# Designing a minibinder against Ribonuclease P protein component 2

The target is Ribonuclease P protein component 2: MREKRRYLLFEAICDGEVGKHELQNAIWDSIYSLYGDTGASESRLWLVNYDSGIGIGVLRCAHRTVEKVRAALACIHSVDGVRTAIRVIRVSGTLKGAGARTRMKAGALKR

The starting binder: QLRMELSNGGIVTIDIFREGDKLRADAELRDKNGNVTRKTVVADSRFFLQAIQALFSPDEIDAEDMVALADGIEDFYDAVIAQLNQ

Co-folded model of the target and the binder:
């Protein structure tokens, strides 16, 4: 039986331009730093979407590791030299529940 | 072999197998126009799921397809790891 997954809708608040690869590497580095190789592997972390223009993305992780992933995101203060803070907006058991804003432009959802 | 049709009309094919004391993934990405890109990653099993994610462009695969791809890759990876632990 497959382990349950959770989707974290997040905002990356950056003082400059941060690409998907740099953000992905920073998130993995934070998880490895806090939880080691075993904890990182158990997280089943995927950056499933990231729009660098608005700083909105979706992470997927194993259900049991959500709090570890939230802690790792909170520890990030810079990405590739760019001052960055990550704020989790919503946690959902489904991509649609987490990613409706990402699938539609943010302005459209607010209206 | 993992084979998945993307919503954009492309096809991803991935083989994951042991290469020495590491894992290797060979990926073939065919776009809707028939253009083929082949990519390879080799990594220790502890880092393999991170490493394999580098094979996929963030702008070419929508979120639903990426989730399905992640599901398939994780299932395939788990099967390979189970064989190695026999």
């Amino acid at each position: 039986m497959r382990e349950k997954r959770r989707y974290l809708l997040f905002e990356a608040i950056c003082d400059g331009e941060v690409g998907k690869h740099e953000l992905q590497n920073a998130i993995w580095d934070s998880i490895y730093s806090l939880y080691g190789d075993t904890g990182a592997s158990e997280s089943r972390l995927w950056l499933v979407n990231y729009d660098s223009g608005i700083g909105i993305g979706v992470l997927r992780c194993a259900h049991r590791t959500v709090e570890k992933v939230r802690a790792a995101l909170a520890c990030i203060h810079s990405v590739d030299g760019v001052r960055t803070a990550i704020r989790v907006i919503r946690v959902s058991g489904t991509l649609k529940g987490a990613g409706a804003r990402t699938r539609m432009k943010a302005g459209a959802l607010k209206r | 072999q993992l084979r998945m049709e993307l919503s954009n009309g492309g096809i991803v094919t991935i083989d994951i197998f042991r290469e020495g004391d590491k894992l290797r993934a060979d990926a073939e990405l065919r776009d809707k126009n028939g253009n083929v890109t082949r990519k390879t990653v080799v990594a220790d099993s502890r880092f393999f799921l991170q490493a394999i994610q580098a094979l996929f462009s963030p702008d070419e695969i929508d979120a639903e397809d990426m989730v399905a791809l992640a599901d398939g890759i994780e299932d395939f990876y788990d099967a390979v790891i189970a064989q190695l632990n026999q």

Every structure and outcome here is a computer prediction, with nothing measured in the lab.

## Round 1

The binder's Ala54 changes to Gln and Pro58 to Asp. Ala54 has no consistent target contact, while Pro58 rests on target Lys20.

The pair ranks better and becomes the incumbent, the design to beat. Gln54 grazes target Asn25, Asp58 leaves Lys20, and binder Ser57 gains a hydrogen bond to target His21. The benefit may therefore be indirect.

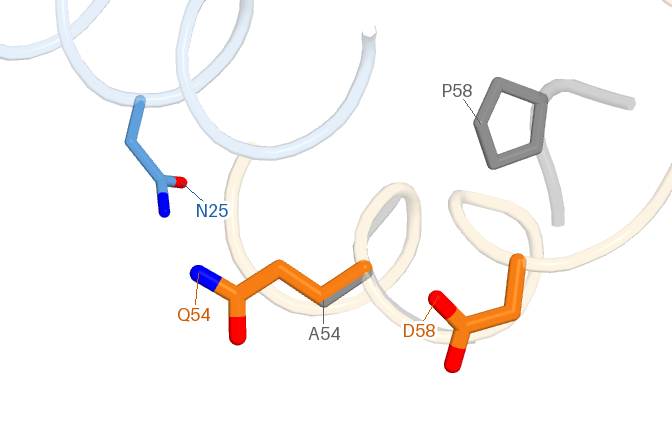
Pro58 to Asp and Ala54 to Gln with target Asn25, the old binder overlaid on the new pose (old side chains gray, new orange, target blue). The close-ups each come from a single predicted structure, whose polar contacts are dashed; the description keeps to bonds found in a majority of the models.

## Round 2

The substitutions are Leu49 to Phe, Gln50 to Tyr, Gln53 to Leu and Glu64 to Phe. Leu49 and Gln50 lie by target Trp28, Glu64 touches target Leu95, and Gln53 hydrogen-bonds to the target's Gln24 and Leu45 backbone.

This ranks far worse, with no reliable placement of the binder. Leucine's side chain cannot make Gln53's hydrogen bonds, though the added rings could also be responsible.

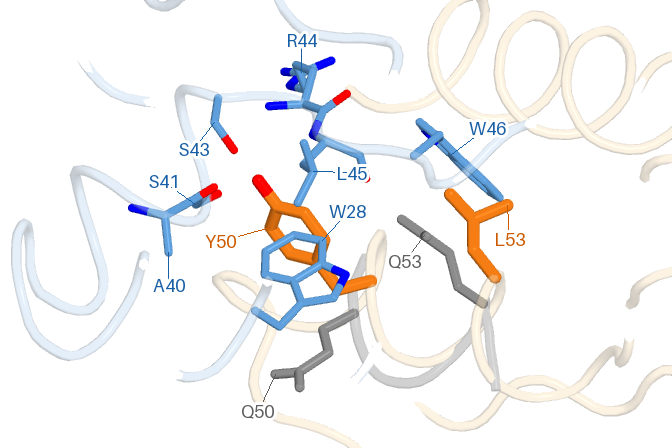
Gln50 to Tyr and Gln53 to Leu, overlaid on the earlier pose, with target Trp28, Leu45 and Trp46.

## Round 3

Gln53 to Phe comes with Phe56 to Gln, Ala63 to Thr and Asp75 to Gln. Gln53 bonds to the target backbone, Phe56 brushes target Lys20, Ala63 meets target Asn49 and Leu95, and Asp75 pairs with target Arg2.

The set is expected to hurt badly. Phe53 still touches target Trp46, but Gln53's hydrogen bonds and Asp75's salt bridge disappear, plausibly explaining the drop.

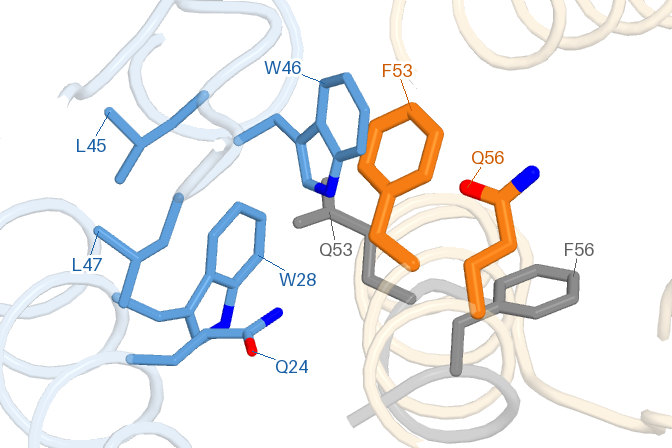
Gln53 to Phe and Phe56 to Gln, with target Gln24, Leu45 and Trp46.

## Round 4

Ile52, which skims target Trp46, becomes Leu. Val67, seated against target Tyr7 and Val48, becomes Phe.

The variant ranks far worse. Phe67 keeps both neighbors and reaches target Leu95, but binder Ala63 loses that residue and Ser57 loses target His21. Although salt bridges appear elsewhere, the larger ring may disturb the fit.

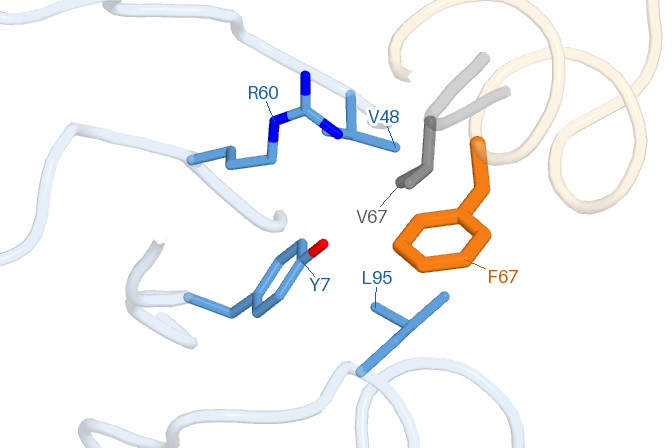
Val67 to Phe among target Tyr7, Val48 and Leu95.

## Round 5

Next come Arg46 to Lys and Glu64 to Asp. Arg46 forms a salt bridge with target Asp37 and a backbone hydrogen bond to target Tyr32; Glu64 touches target Leu95.

The ranking barely moves, and the incumbent stays. Lys46 reproduces arginine's contacts, as suits another positive side chain, while Asp64 trades Leu95 for target Arg101.

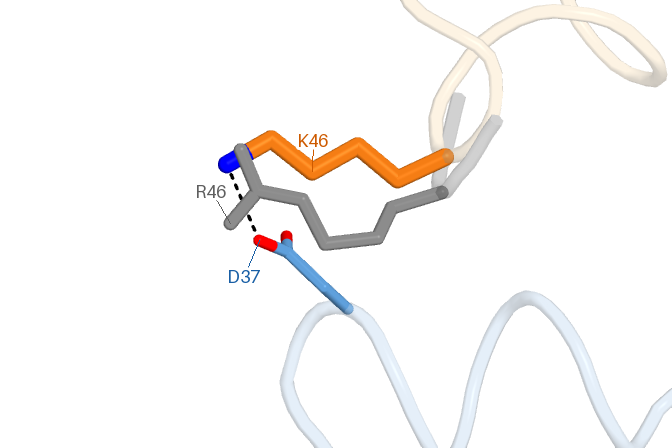
Arg46 to Lys beside target Asp37.

## Round 6

This round combines Arg46 to Trp, Gln53 to Tyr, Val67 to Tyr and Ala70 to Leu. Arg46 meets target Asp37, Val67 meets target Tyr7 and Val48, and Gln53 and Ala70 both touch target Trp46.

The design ranks far worse and has no dependable pose. Crowding from the bulkier side chains is a reasonable guess.

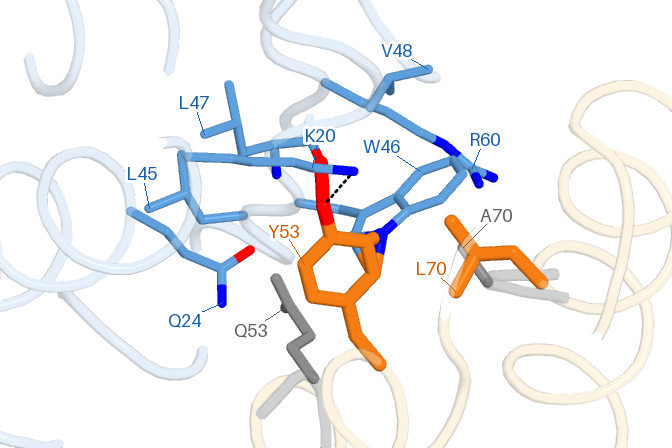
Gln53 to Tyr and Ala70 to Leu, with target Gln24, Trp46 and Val48.

## Round 7

Gln54, at the edge of target Asn25, becomes Met, and Glu74 becomes Gln. Glu74 forms salt bridges with target Arg5, Arg44 and Arg60 and hydrogen-bonds to target Trp46.

Together they are expected to hurt. Met54 spreads over target His21, Gln24 and Asn25, but neutral Gln74 swaps the salt bridges for a hydrogen bond to Arg60. The lost charge probably outweighs the added packing.

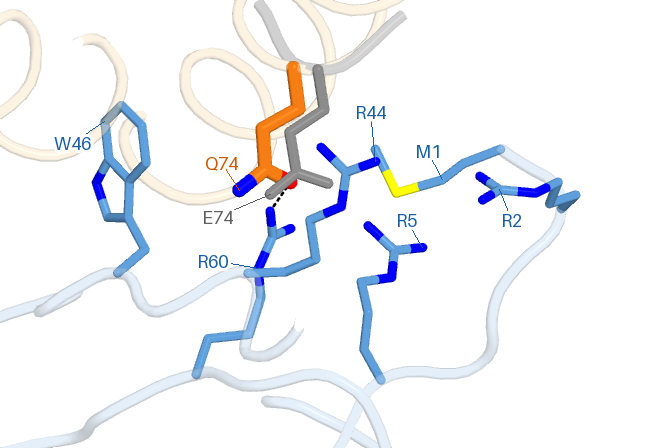
Glu74 to Gln among target Arg5, Arg44, Trp46 and Arg60.

## Round 8

Phe47 to His is paired with Glu64 to Asp. Phe47 lies against target Tyr32 and Asp37, and Glu64 against target Leu95.

This ranks better, and both substitutions carry forward. His47 keeps Tyr32 and hydrogen-bonds to Asp37, while Asp64 only grazes Leu95. A polar ring likely suits the acidic neighbor, though His47 is not tested alone.

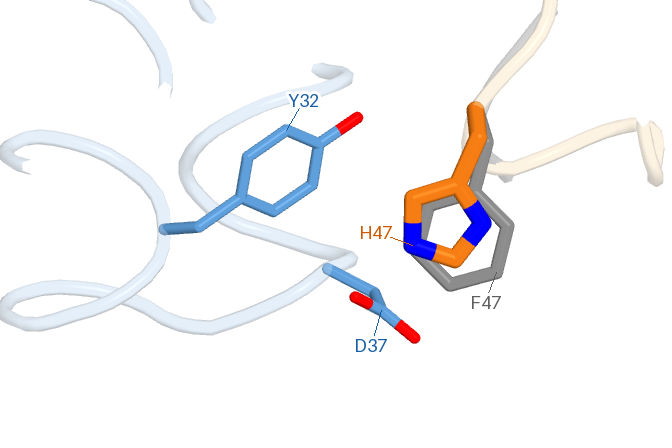
Phe47 to His with target Tyr32 and Asp37.

## Round 9

Leu49, lightly touching target Trp28 and Arg44, becomes Val. Glu74, partner to the target's arginine cluster, becomes His.

The result ranks far worse than the incumbent. The binder shifts: Val49 and His74 both settle against Trp28, and binder Arg46 loses its bond to target Tyr32. Removing the acid may release an anchor.

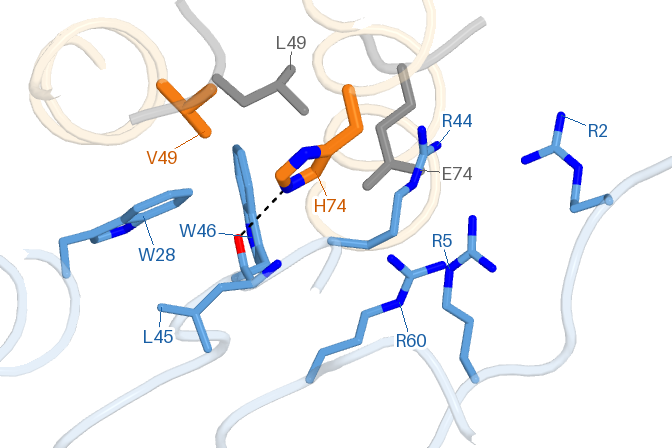
Glu74 to His and Leu49 to Val, with target Trp28, Arg44, Trp46 and Arg60.

## Round 10

The substitutions are Gln50 to Phe and Asp64 to Met. Gln50 rests on target Trp28, and Asp64 just reaches target Leu95.

They are expected to make little difference and are not kept. Phe50 touches Trp28 and target Tyr32, while Met64 finds no regular partner. Packing gained and lost elsewhere may cancel out.

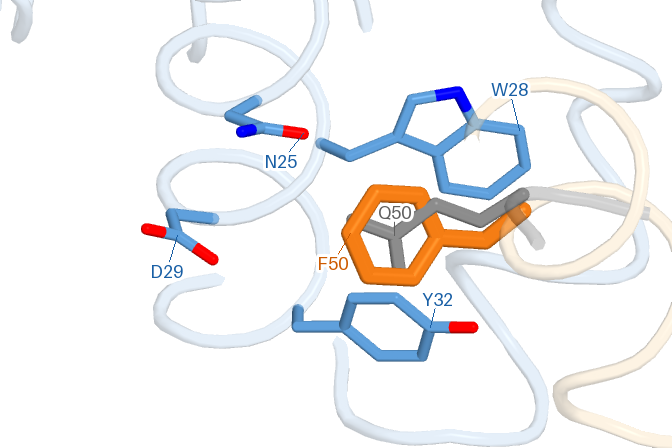
Gln50 to Phe with target Trp28 and Tyr32.

## Round 11

Arg46 to His joins Ala63 to Asp, Met66 to Gly and Glu74 to Thr. Their respective target partners include Asp37, Asn49, Trp46 and the arginine cluster.

The combination ranks far worse. His46 and Thr74 make no salt bridges, and Gly66 has no side chain to cover Trp46. Hydrogen bonds from Asp63 to Asn49 and from Thr74 to target Arg60 apparently cannot compensate.

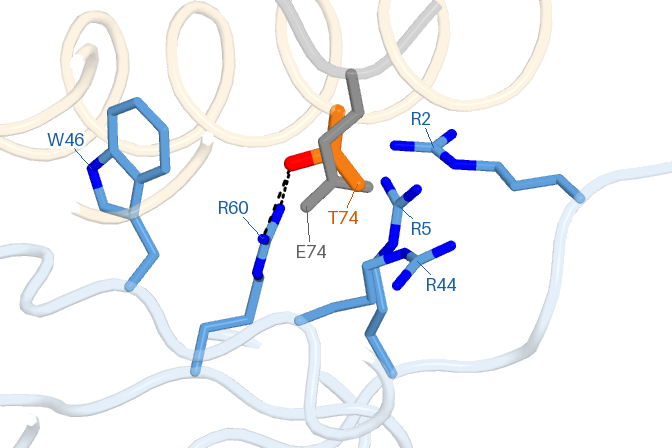
Glu74 to Thr among target Arg5, Arg44 and Arg60.

## Round 12

This round brings Val42 to Thr, Arg46 to Asp, Gln50 to Arg and Asp59 to Leu. Val42 has no stable target contact, Arg46 pairs with target Asp37, Gln50 touches target Trp28, and Asp59 brushes target Lys20.

The set is expected to help and becomes the incumbent. Arg50 keeps Trp28 while adding a salt bridge to target Asp29 and a hydrogen bond to target Asn25. Binder Tyr77 also engages target Ser41 and Arg44, while contacts at positions 42 and 59 are unchanged. The gains may offset repulsion between Asp37 and binder Asp46, whose backbone still bonds to target Tyr32.

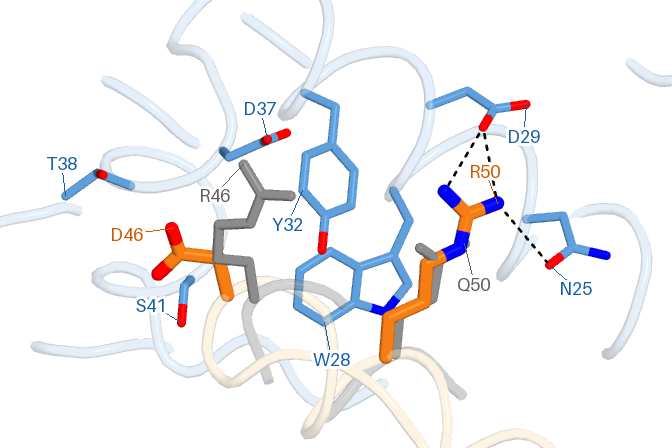
Arg46 to Asp and Gln50 to Arg, with target Asn25, Trp28, Asp29 and Asp37.

## Round 13

His47 to Tyr accompanies Ala70 to Ile, Glu74 to Met and Asp78 to Met. His47 bonds to target Asp37, Ala70 touches target Trp46, and both acids pair with target Arg44.

This ranks far worse, leaving the binder's position uncertain. Stripping charge from the helix facing the arginines is a likely contributor.

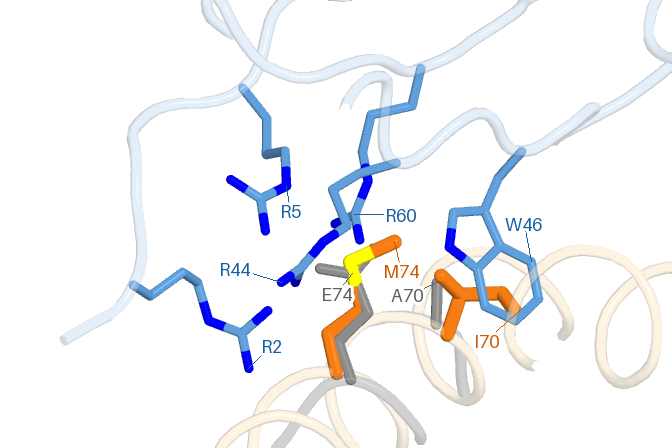
Glu74 to Met and Ala70 to Ile, overlaid on the earlier pose, with target Arg44, Trp46 and Arg60.

## Round 14

Asp46, beside target Asp37, becomes His. Gln53, which touches target Trp46 and bonds to the target's Leu45 backbone, becomes Trp.

The pair is expected to hurt greatly. Yet His46 removes the like-charge pairing, and Trp53 keeps the backbone bond while packing more widely. Binder Ala63 and Tyr77 lose contacts, hinting that the big ring unseats their helix, but the contacts explain this poorly.

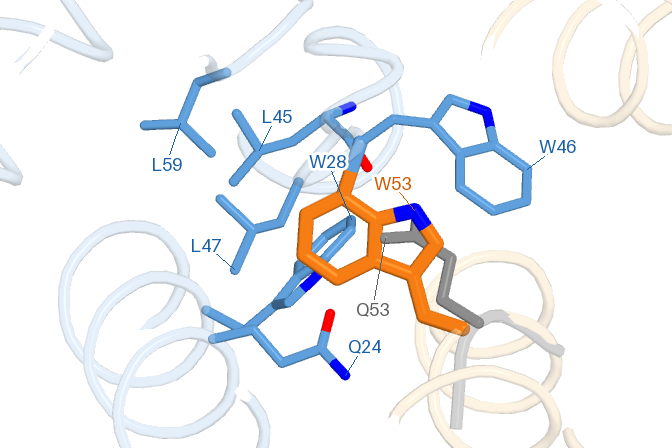
Gln53 to Trp with target Gln24, Trp28, Leu45 and Trp46.

## Round 15

Arg50, paired with target Asp29, returns to Gln, and Ile73, against target Trp46, becomes Tyr.

The variant ranks worse. Gln50 retains target Asn25 and Trp28 without the salt bridge, Tyr73 still touches Trp46, and binder Glu74 loses target Arg44. This fits a useful charge at position 50, although tyrosine's bulk could also matter.

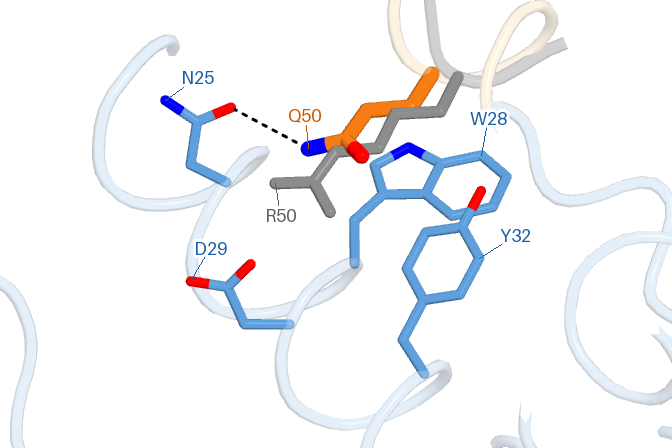
Arg50 to Gln with target Asn25, Trp28 and Asp29.

## Round 16

The substitutions are Ala70 to Thr and Glu74 to Lys. Both old residues contact target Trp46, and Glu74 also holds the arginine cluster.

The design ranks far worse. Thr70 adds a hydrogen bond to Trp46, but Lys74 merely lies against target Arg44. A positive charge among arginines is probably repelled.

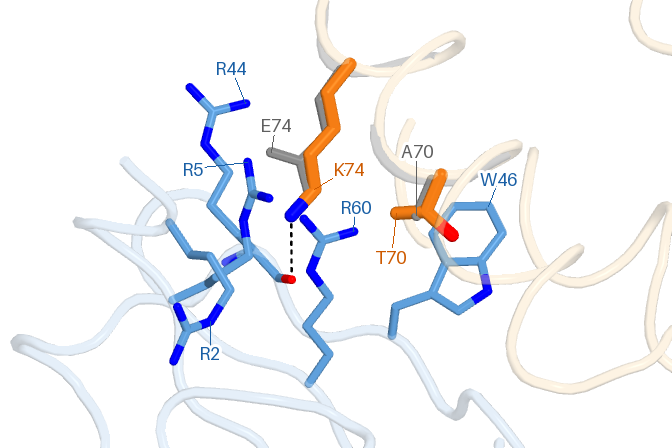
Glu74 to Lys and Ala70 to Thr, with target Arg5, Arg44, Trp46 and Arg60.

## Round 17

Arg18, with no consistent target contact, becomes Lys. Leu49, against target Arg44, becomes Met.

This ranks about level, so the incumbent stands. Met49 moves to target Trp46 while binder Tyr77 loses target Ser41 and Arg44, perhaps an even trade.

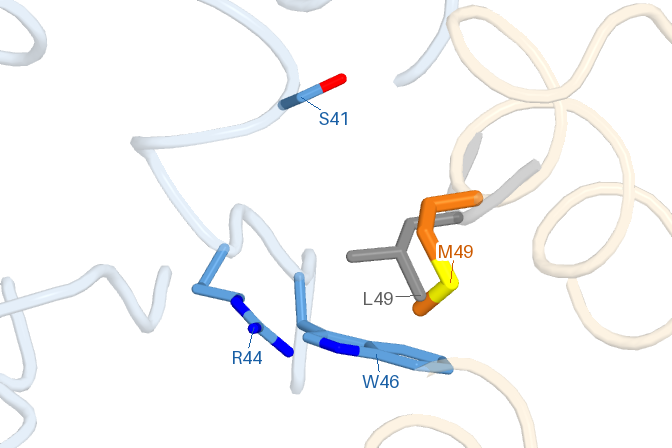
Leu49 to Met with target Ser41, Arg44 and Trp46.

## The final design

The best design comes from round 12: QLRMELSNGGIVTIDIFREGDKLRADAELRDKNGNVTRKTVTADSDHFLRAIQQLFSDLEIDADDMVALADGIEDFYDAVIAQLNQ

It carries Val42 to Thr, Arg46 to Asp, Phe47 to His, Gln50 to Arg, Ala54 to Gln, Pro58 to Asp, Asp59 to Leu and Glu64 to Asp. It ranks far better than the start, with a confidently predicted interface.

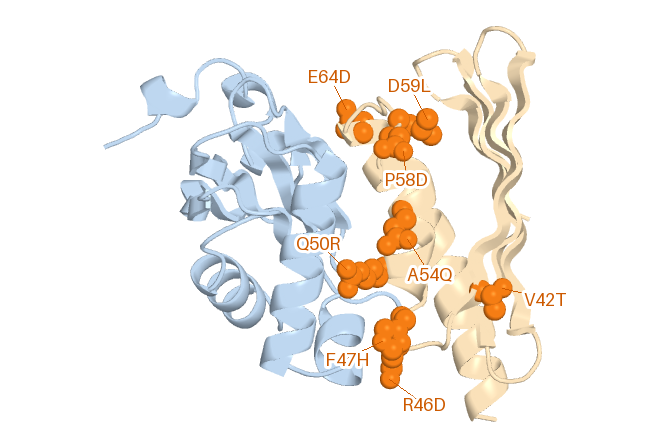
The final complex, with the target pale blue, the binder pale orange and side chains that differ from the start as orange spheres.

## What this target wants

Because substitutions always come in groups, preferences at single positions are inferences.

The predictions favor an acidic helix facing the target's Arg2, Arg5, Arg44 and Arg60. Binder Glu74 is central, supported by Asp71, Asp75 and Asp78. Every variant replacing Glu74 with a neutral or positive residue ranks worse.

Around target Trp46 and Val48, they favor the binder's existing nonpolar Met66, Val67, Ala70 and Ile73, with Gln53 bonding to the target backbone. Variants with larger side chains at 53, 67, 70 or 73 all fall behind, even when they add contacts.

Along the target's Asn25 to Asp37 stretch, the favored design combines packing with polar bonds: binder Arg50 reaches target Asp29, and His47 reaches target Asp37. Binder position 46 accepts either charge, perhaps because its bond to target Tyr32 uses the backbone, and position 64 also looks tolerant.

Overall, the predictions favor refining these polar edges while avoiding lost acids opposite the arginines or extra bulk around target Trp46.